# Mutational analysis of a minibinder against a DUF7344 domain

The target was a DUF7344 domain-containing protein from Haloarculaceae.

Target sequence: MERDDEGLTEDRIFTLLSMGRRRELLRAVDRLGGEATVGDVTNEIVTGEHGTDAGARARKTVYVSLHQTHLPRLVESGALVHDVHEKTVHLTERGDVLLAYLRFDPTAERAGLLSRVLRPGGRNRAK

Starting binder sequence: DDEDEIIDLLIVKLIDFMNGIISKEELKEYIKNNKGYAEELLEYFEEDPDLDKEIYEILKAFMQ

Computed backbone of the complex, before any changes:
């Protein structure tokens, strides 16, 4: 049940993931292949939050919100890299850790714990 | 954090005003009740007013 001491504290992980907008930001970058423009990420979040009814108002709200708070928070944590010149964001290995927390089923966490203990290693593709 | 949520709500209220969903009086009261967070949001826009010039000008006017 303990989820700490792995480079990110449990408190920090839950603080970052406490905001729905930040969860959707991470998911959107992941769905777009781990690298995307902020505009494309905005469109992904808007679609997920509003479906087919999204309009310019919803899009503007998300775009401004990402720039003012949520991107800076995830960049400070090391979960994303924001290339201000190209207006892109890039998912990092730490970002993958946060995404893994979002994908876990509580019952699968018990099974996953046994798997980690018995089978170290893993997908170490990006680093 | 609670601060990020309040700032998000301020952005929503500003945009609602722009779209005629809430009145000038409703926005004025909301900003008055969240003045410290509104000042912080204004500072963010002063660093990049081209992000959304209309929101910036509205917020600046209500903070005056």
């Amino acid at each position: 049940m303990e989820r700490d001491d792995e480079g990110l504290t449990e408190d920090r992980i839950f603080t970052l993931l406490s905001m729905g907008r930040r969860r959707e930001l991470l998911r959107a970058v992941d769905r777009l292949g781990g690298e995307a423009t902020v505009g494309d990420v905005t469109n992904e979040i808007v679609t997920g939050e509003h479906g087919t009814d999204a309009g310019a108002r919803a899009r503007k709200t998300v775009y401004v919100s990402l720039h003012q708070t949520h991107l800076p928070r995830l960049v400070e944590s090391g979960a994303l890299v924001h290339d201000v010149h190209e207006k892109t964001v890039h998912l990092t290995e730490r970002g993958d850790v946060l995404l893994a927390y979002l994908r876990f089923d509580p019952t699968a966490e018990r099974a996953g714990l046994l798997s980690r203990v018995l089978r170290p290693g893993g997908r170490n593709r990006a680093k | 954090d609670d601060e990020d949520e309040i700032i998000d709500l301020l952005i929503v209220k500003l945009i609602d005003f722009m779209n005629g969903i809430i009145s000038k009086e409703e926005l004025k009261e909301y900003i008055k009740n969240n003045k410290g967070y509104a000042e912080e949001l204004l500072e963010y826009f002063e660093e990049d007013p081209d992000l959304d010039k209309e929101i910036y000008e509205i917020l600046k006017a209500f903070m005056q």

All structures and binding outcomes described here were computed, and none was tested by experiment.

## The binder's first helix

The binder mutations Asp16Glu+Ile21Phe were predicted to reduce affinity, and the starting design remained the parent. Asp16, on helix 1, had formed a salt bridge with the target's Arg57, and the loop residue Ile21 had rested against the same arginine. The larger replacements may have crowded it, but the variant could not be placed reliably on the target.

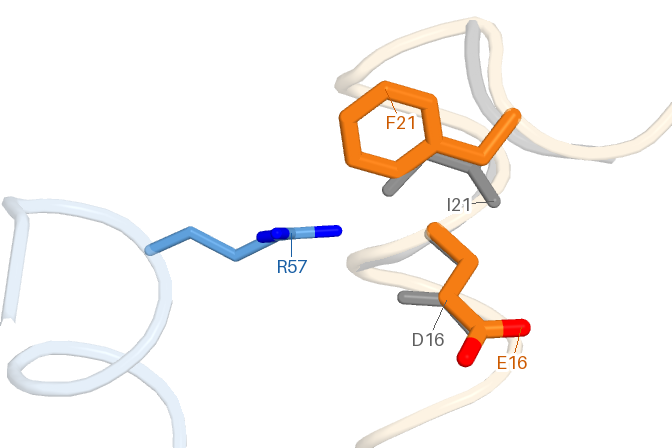
Asp16Glu+Ile21Phe, overlaid on the parent's pose beside target Arg57, with old side chains gray, new ones orange and target residues blue. In every panel, a dashed line is a polar contact in that particular model; some don't hold up in repeat predictions, and the text doesn't count them.

With Val12Ala+Ile15Val, the complex was expected to form far more readily, and this variant became the parent. Binder position 12 only grazed the target's Thr61, before and after. Val15 kept the isoleucine's contacts with target Arg57 and Lys60 but left Thr61. Meanwhile, binder Asp8 gained a salt bridge to target Arg21 and packed against His70. The smaller side chains may have let helix 1 settle into a better position.

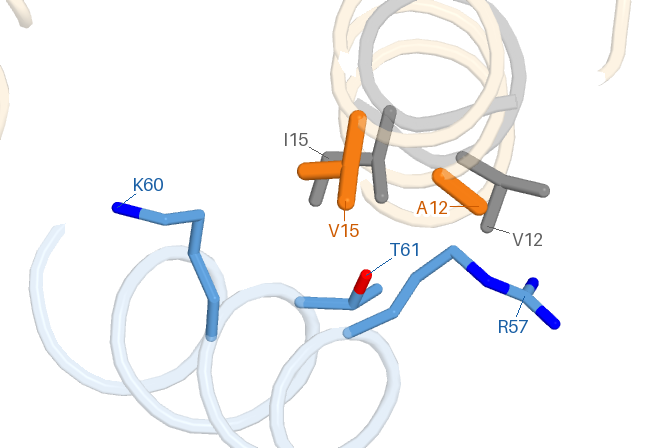
Val12Ala+Ile15Val with target Arg57, Lys60 and Thr61.

The Asp4Glu+Glu5Asn+Tyr44Glu+Ile55Trp variant bound far more weakly than the parent in the prediction and was discarded. Binder Asp4 had paired with target Arg22 and Arg73, Glu5 had lain against Met19, and Tyr44 had contacted Gln68 and Arg73. Binder Ile55 had only brushed the target. No dependable complex emerged, so the loss could not be traced to one position.

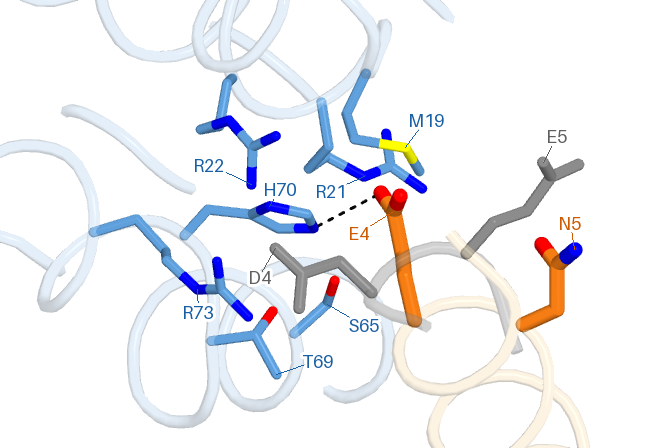
Asp4Glu+Glu5Asn with target residues including Met19, Arg22 and Arg73.

## Around the target's Lys60 and Val64

The predicted affinity of Met18Glu+Pro49Lys+Glu54Asp+Ile55Leu rose above that of the parent, which it replaced. Near the end of binder helix 1, Glu18 turned the methionine's packing against target Lys60 into a salt bridge. On helix 3, Leu55 packed against target Lys60 and Val64, which isoleucine had scarcely reached. These changes plausibly outweighed binder Val15's lost contact with that lysine. Positions 49 and 54 made no lasting target contact in either design.

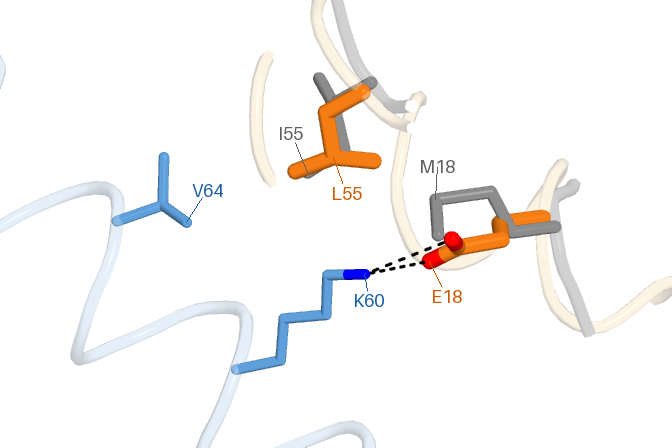
Met18Glu+Ile55Leu with target Lys60 and Val64.

Introducing Glu3Asp+Asp52Gln sharply decreased the computed affinity, and the parent was kept. The binder's loop residue Asp52 had formed a salt bridge with target Lys60, whereas the neutral glutamine lay against Val64 instead. Neighbouring Leu51 also lost its contact with target Gln68. Since binder position 3 gave up only a marginal contact with target Arg73, the missing charge at 52 seemed the likelier cause.

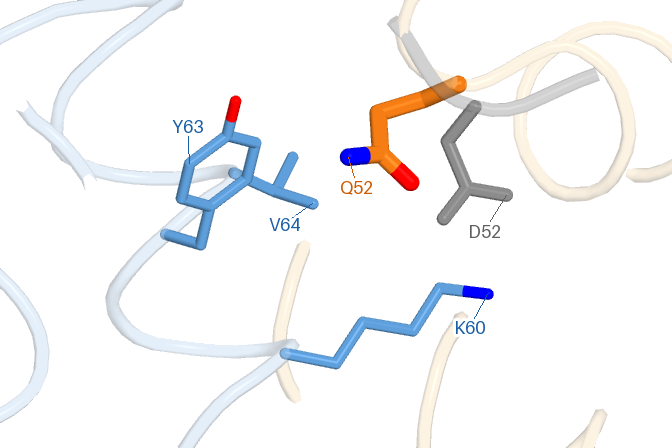
Asp52Gln with target Lys60, Tyr63 and Val64.

The combination Glu3Leu+Tyr44Ala+Phe45Tyr+Leu51Tyr was predicted to reduce affinity greatly and was not retained. Binder Leu51 had nestled among target Tyr63, Val64, His67 and Gln68, but the larger, more polar tyrosine found no stable contact. On helix 2, packing by positions 44 and 45 against target Gln68 and Val64 dwindled to light touches, while position 3 stayed peripheral. The binder's Asp8 also lost target Arg21, suggesting that the disturbance reached helix 1.

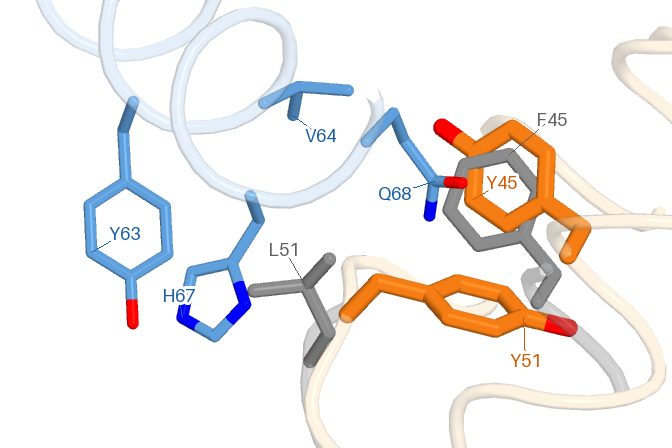
Phe45Tyr+Leu51Tyr with target Tyr63, Val64, His67 and Gln68.

With Glu5Asp+Asp16Pro+Glu18Leu+Phe45Ala, the complex was expected to form far less readily, so the parent stood. No reliable binding mode was found. The mutations removed the binder carboxylates that had paired with target Arg57 and Lys60, and shortened the side chains that had met target Met19 and Val64. Proline, which lacks a backbone amide hydrogen, may also have distorted helix 1.

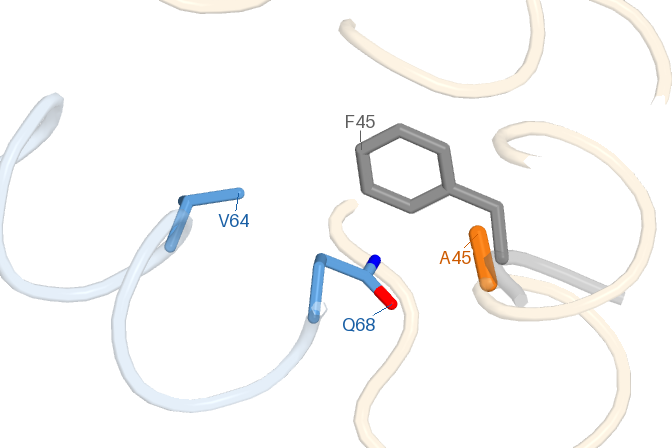
Phe45Ala, overlaid on the parent's pose, with target Val64 and Gln68.

Glu18Ala+Leu51Tyr was modelled as binding much more weakly than the parent and was set aside. Alanine could not maintain binder Glu18's salt bridge to target Lys60, and tyrosine again displaced the leucine beside target Val64 and His67. Either could have mattered, and the variant's position on the target was too uncertain to distinguish them.

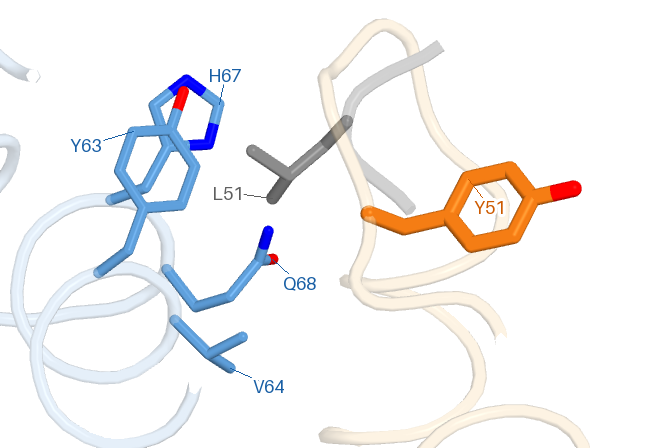
Leu51Tyr with target Tyr63, Val64, His67 and Gln68.

## Helix 1 from the amino terminus to Arg57 of the target

The predicted affinity of Asp1Leu+Ala12Gly+Asp16Ser+Phe45Val sank far below that of the parent, which was retained. Binder Ser16 no longer engaged target Arg57, and Val45 merely skimmed Gln68 where phenylalanine had packed on Val64. Binder Leu51 also lost target Gln68. Contacts at positions 1 and 12 were unchanged, although glycine could have destabilized the helix.

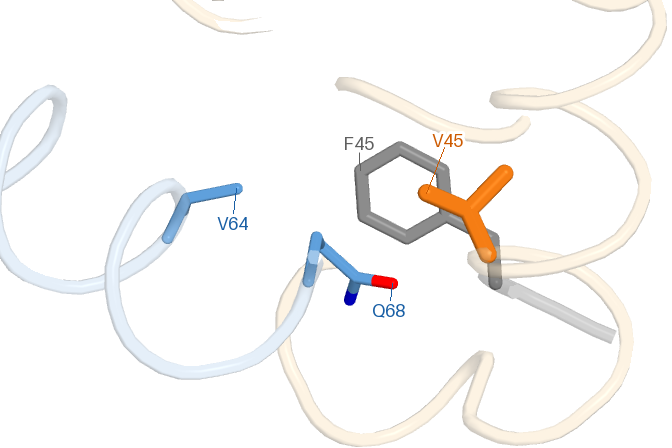
Phe45Val with target Val64 and Gln68.

Introducing Asp16Ile+Phe45Val greatly decreased the computed affinity, and the pair was dropped. Isoleucine offered target Arg57 no counter-charge, and valine had less reach toward target Val64 than phenylalanine. The complex could not be modelled with confidence. Because the same two binder positions had changed in the preceding variant, their contributions remained entangled.

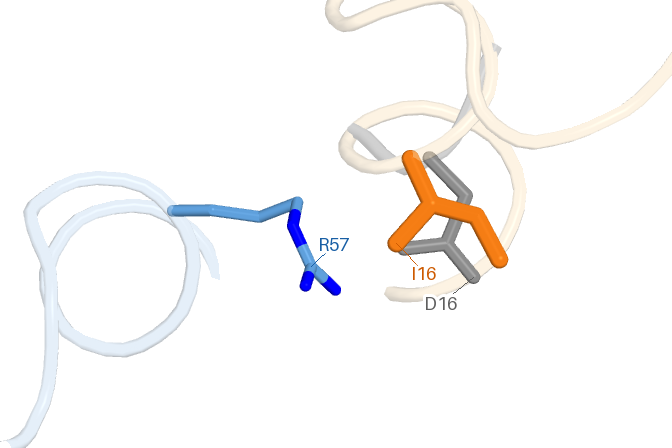
Asp16Ile, overlaid on the parent's pose, with target Arg57.

Asp8Lys+Ala12Gln was predicted to be strongly affinity-reducing and was not carried forward. Binder Asp8 had formed a salt bridge with target Arg21 and a hydrogen bond with His70. Lysine would bring a like charge to that arginine, while glutamine would add bulk near target Thr61. Both explanations were inferences, as the variant had no well-defined placement.

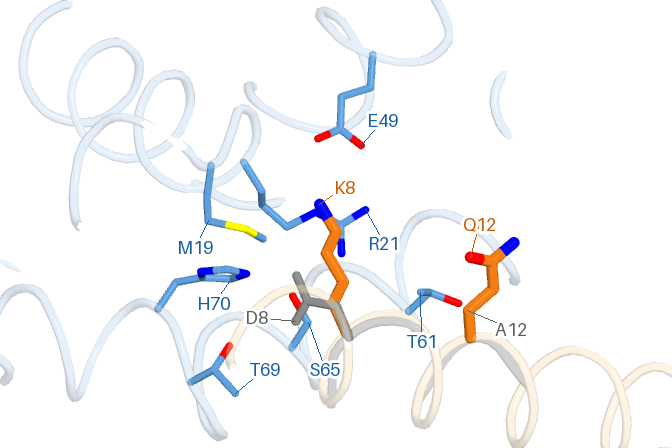
Asp8Lys+Ala12Gln, overlaid on the parent's pose, with target residues including Arg21, Thr61 and His70.

With Glu5Trp+Val15Asn, the complex was expected to form much less readily, leaving the parent in place. Binder Glu5 had packed against target Met19, and Val15 against Arg57. No trustworthy arrangement was obtained for the variant. Tryptophan may have been too large, or asparagine too polar to lie along the arginine's hydrocarbon stem.

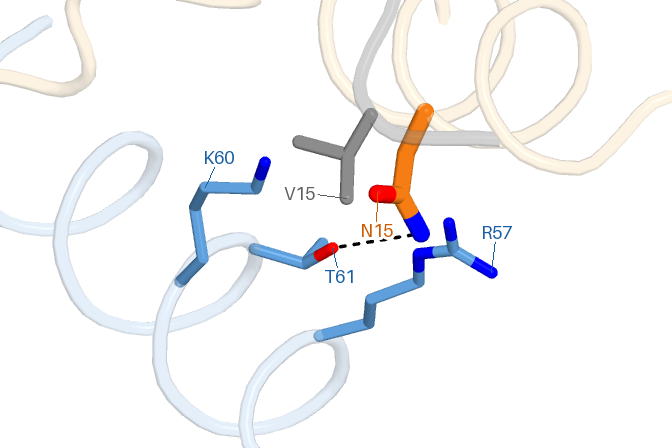
Val15Asn with target Arg57, Lys60 and Thr61.

Asp1Ser+Asn19Ser bound more strongly than the parent in the prediction and took its place. Binder Ser1 made a backbone hydrogen bond with target Ser18, where aspartate had made no persistent contact. However, Ser19 touched target Arg57 more lightly than asparagine had, and binder Asp4 stopped packing on target Thr69. The new bond may have helped, but the contacts did not fully explain the gain.

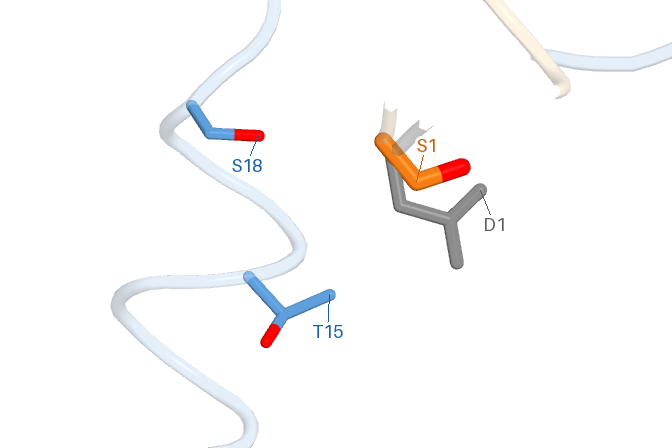
Asp1Ser with target Thr15 and Ser18.

## Along the target helix from Lys60 to Arg73

The predicted affinity of Ile7Ser+Leu51Tyr fell far below the parent's, and the variant was discarded. On helix 1, binder Ser7 exchanged packing on target Thr69 for a hydrogen bond. Tyr51 only brushed target His67, abandoning the patch that leucine had covered. Binder Asp8 lost target Arg21, and Ile11 lost Thr61 and Ser65. New contacts elsewhere, including a hydrogen bond from binder Asp48 to target His67, apparently did not compensate.

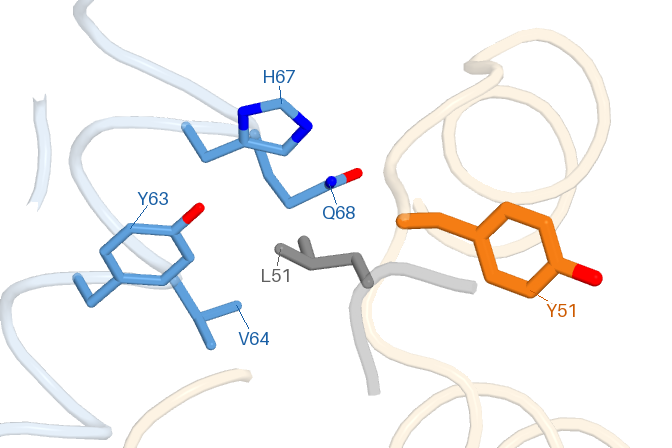
Leu51Tyr with target Tyr63, Val64, His67 and Gln68.

Introducing Leu41Phe+Tyr44Ser increased the computed affinity, and this variant became the parent. On binder helix 2, Phe41 packed against target Gln68 as leucine had. Ser44 hydrogen-bonded to that glutamine, giving up the tyrosine's packing on Gln68 and Thr69 and its hydrogen bond to Arg73. Binder Asp4 and Val15 regained target Thr69 and Lys60, respectively, while other packing was lost, including that of binder Phe45 on target Val64. A ring paired with a small polar neighbour may have suited the glutamine better.

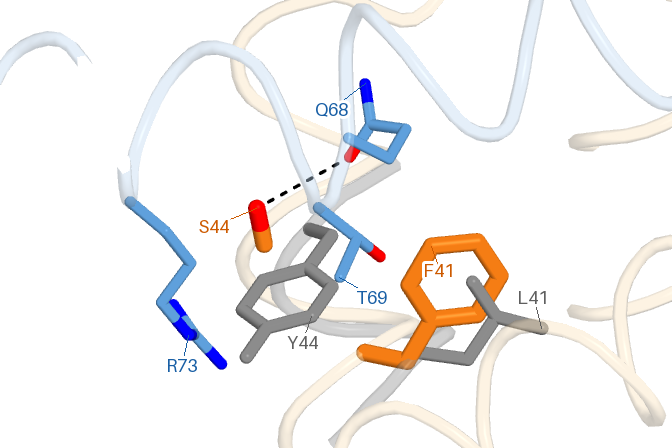
Leu41Phe+Tyr44Ser with target Gln68, Thr69 and Arg73.

Asp8Tyr+Ser44Gly was predicted to reduce affinity severely and was not kept. Binder Tyr8 lay against target Thr61 and Ser65, forfeiting the aspartate's salt bridge to Arg21 and hydrogen bonds to Ser65 and His70. Gly44, lacking a hydroxyl, lost the hydrogen bond to target Gln68. The added ring probably could not replace these polar interactions.

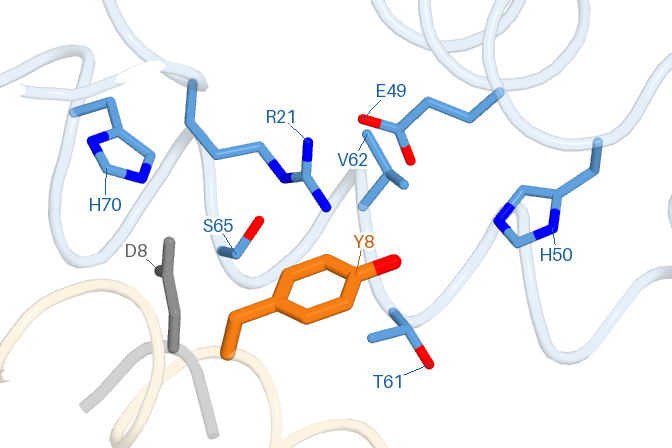
Asp8Tyr with target residues including Arg21, Thr61, Ser65 and His70.

With Ala12Thr+Leu55Tyr, the complex was expected to form less readily, and the parent was retained. Binder Thr12 still only grazed target Thr61, while Tyr55 packed on Val64 where leucine had met Lys60. Binder Glu46 and Asp52 gained hydrogen bonds around target His67 and Gln68, but Leu51 lost Val64 and His67, and Asp8 lost Arg21. The extra bulk may have shifted the binder away from these contacts.

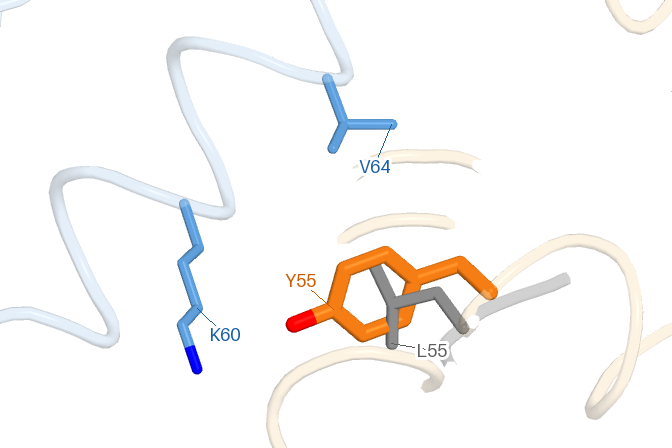
Leu55Tyr with target Lys60 and Val64.

## The resulting interface

The best design combined Val12Ala+Ile15Val, Met18Glu+Pro49Lys+Glu54Asp+Ile55Leu, Asp1Ser+Asn19Ser and Leu41Phe+Tyr44Ser. It was predicted to bind far more strongly than the starting design, with a confidently modelled interface.

Final binder sequence: SDEDEIIDLLIAKLVDFESGIISKEELKEYIKNNKGYAEEFLESFEEDKDLDKDLYEILKAFMQ

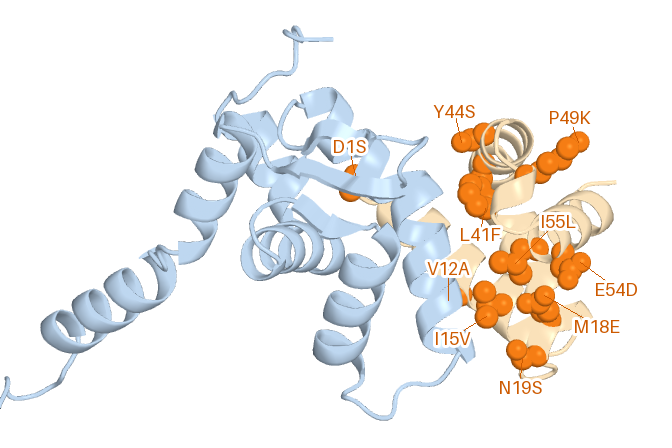
The final complex, with the target pale blue, the binder pale orange and side chains that differ from the start shown as orange spheres.

Because mutations always came in groups, the preferences at individual positions remained inferences. The predictions favored acidic binder residues facing the target's basic ones: Asp4 for Arg22 and Arg73, Asp8 for Arg21, Asp16 for Arg57, and Glu18 and Asp52 for Lys60. Binder Asp8 appeared especially informative, since it also hydrogen-bonded to target Ser65 and His70, and its salt bridge vanished in several weaker variants.

Between these charges, the predictions favored compact nonpolar side chains: binder Ala12 near target Thr61, Ile11 and Val15 along the helix from Arg57 to Ser65, Leu51 against Tyr63, Val64 and His67, and Leu55 against Lys60. Target Gln68 was best served by binder Phe41 and Phe45 together with the hydroxyl of Ser44.

The predictions disfavored variants that removed or reversed the paired negative charges, or lengthened Asp4 or Asp16 to glutamate. They also weighed against those carrying a large aromatic residue at binder position 8, 51 or 55, a side chain larger than alanine at 12, or a small residue in place of Phe45.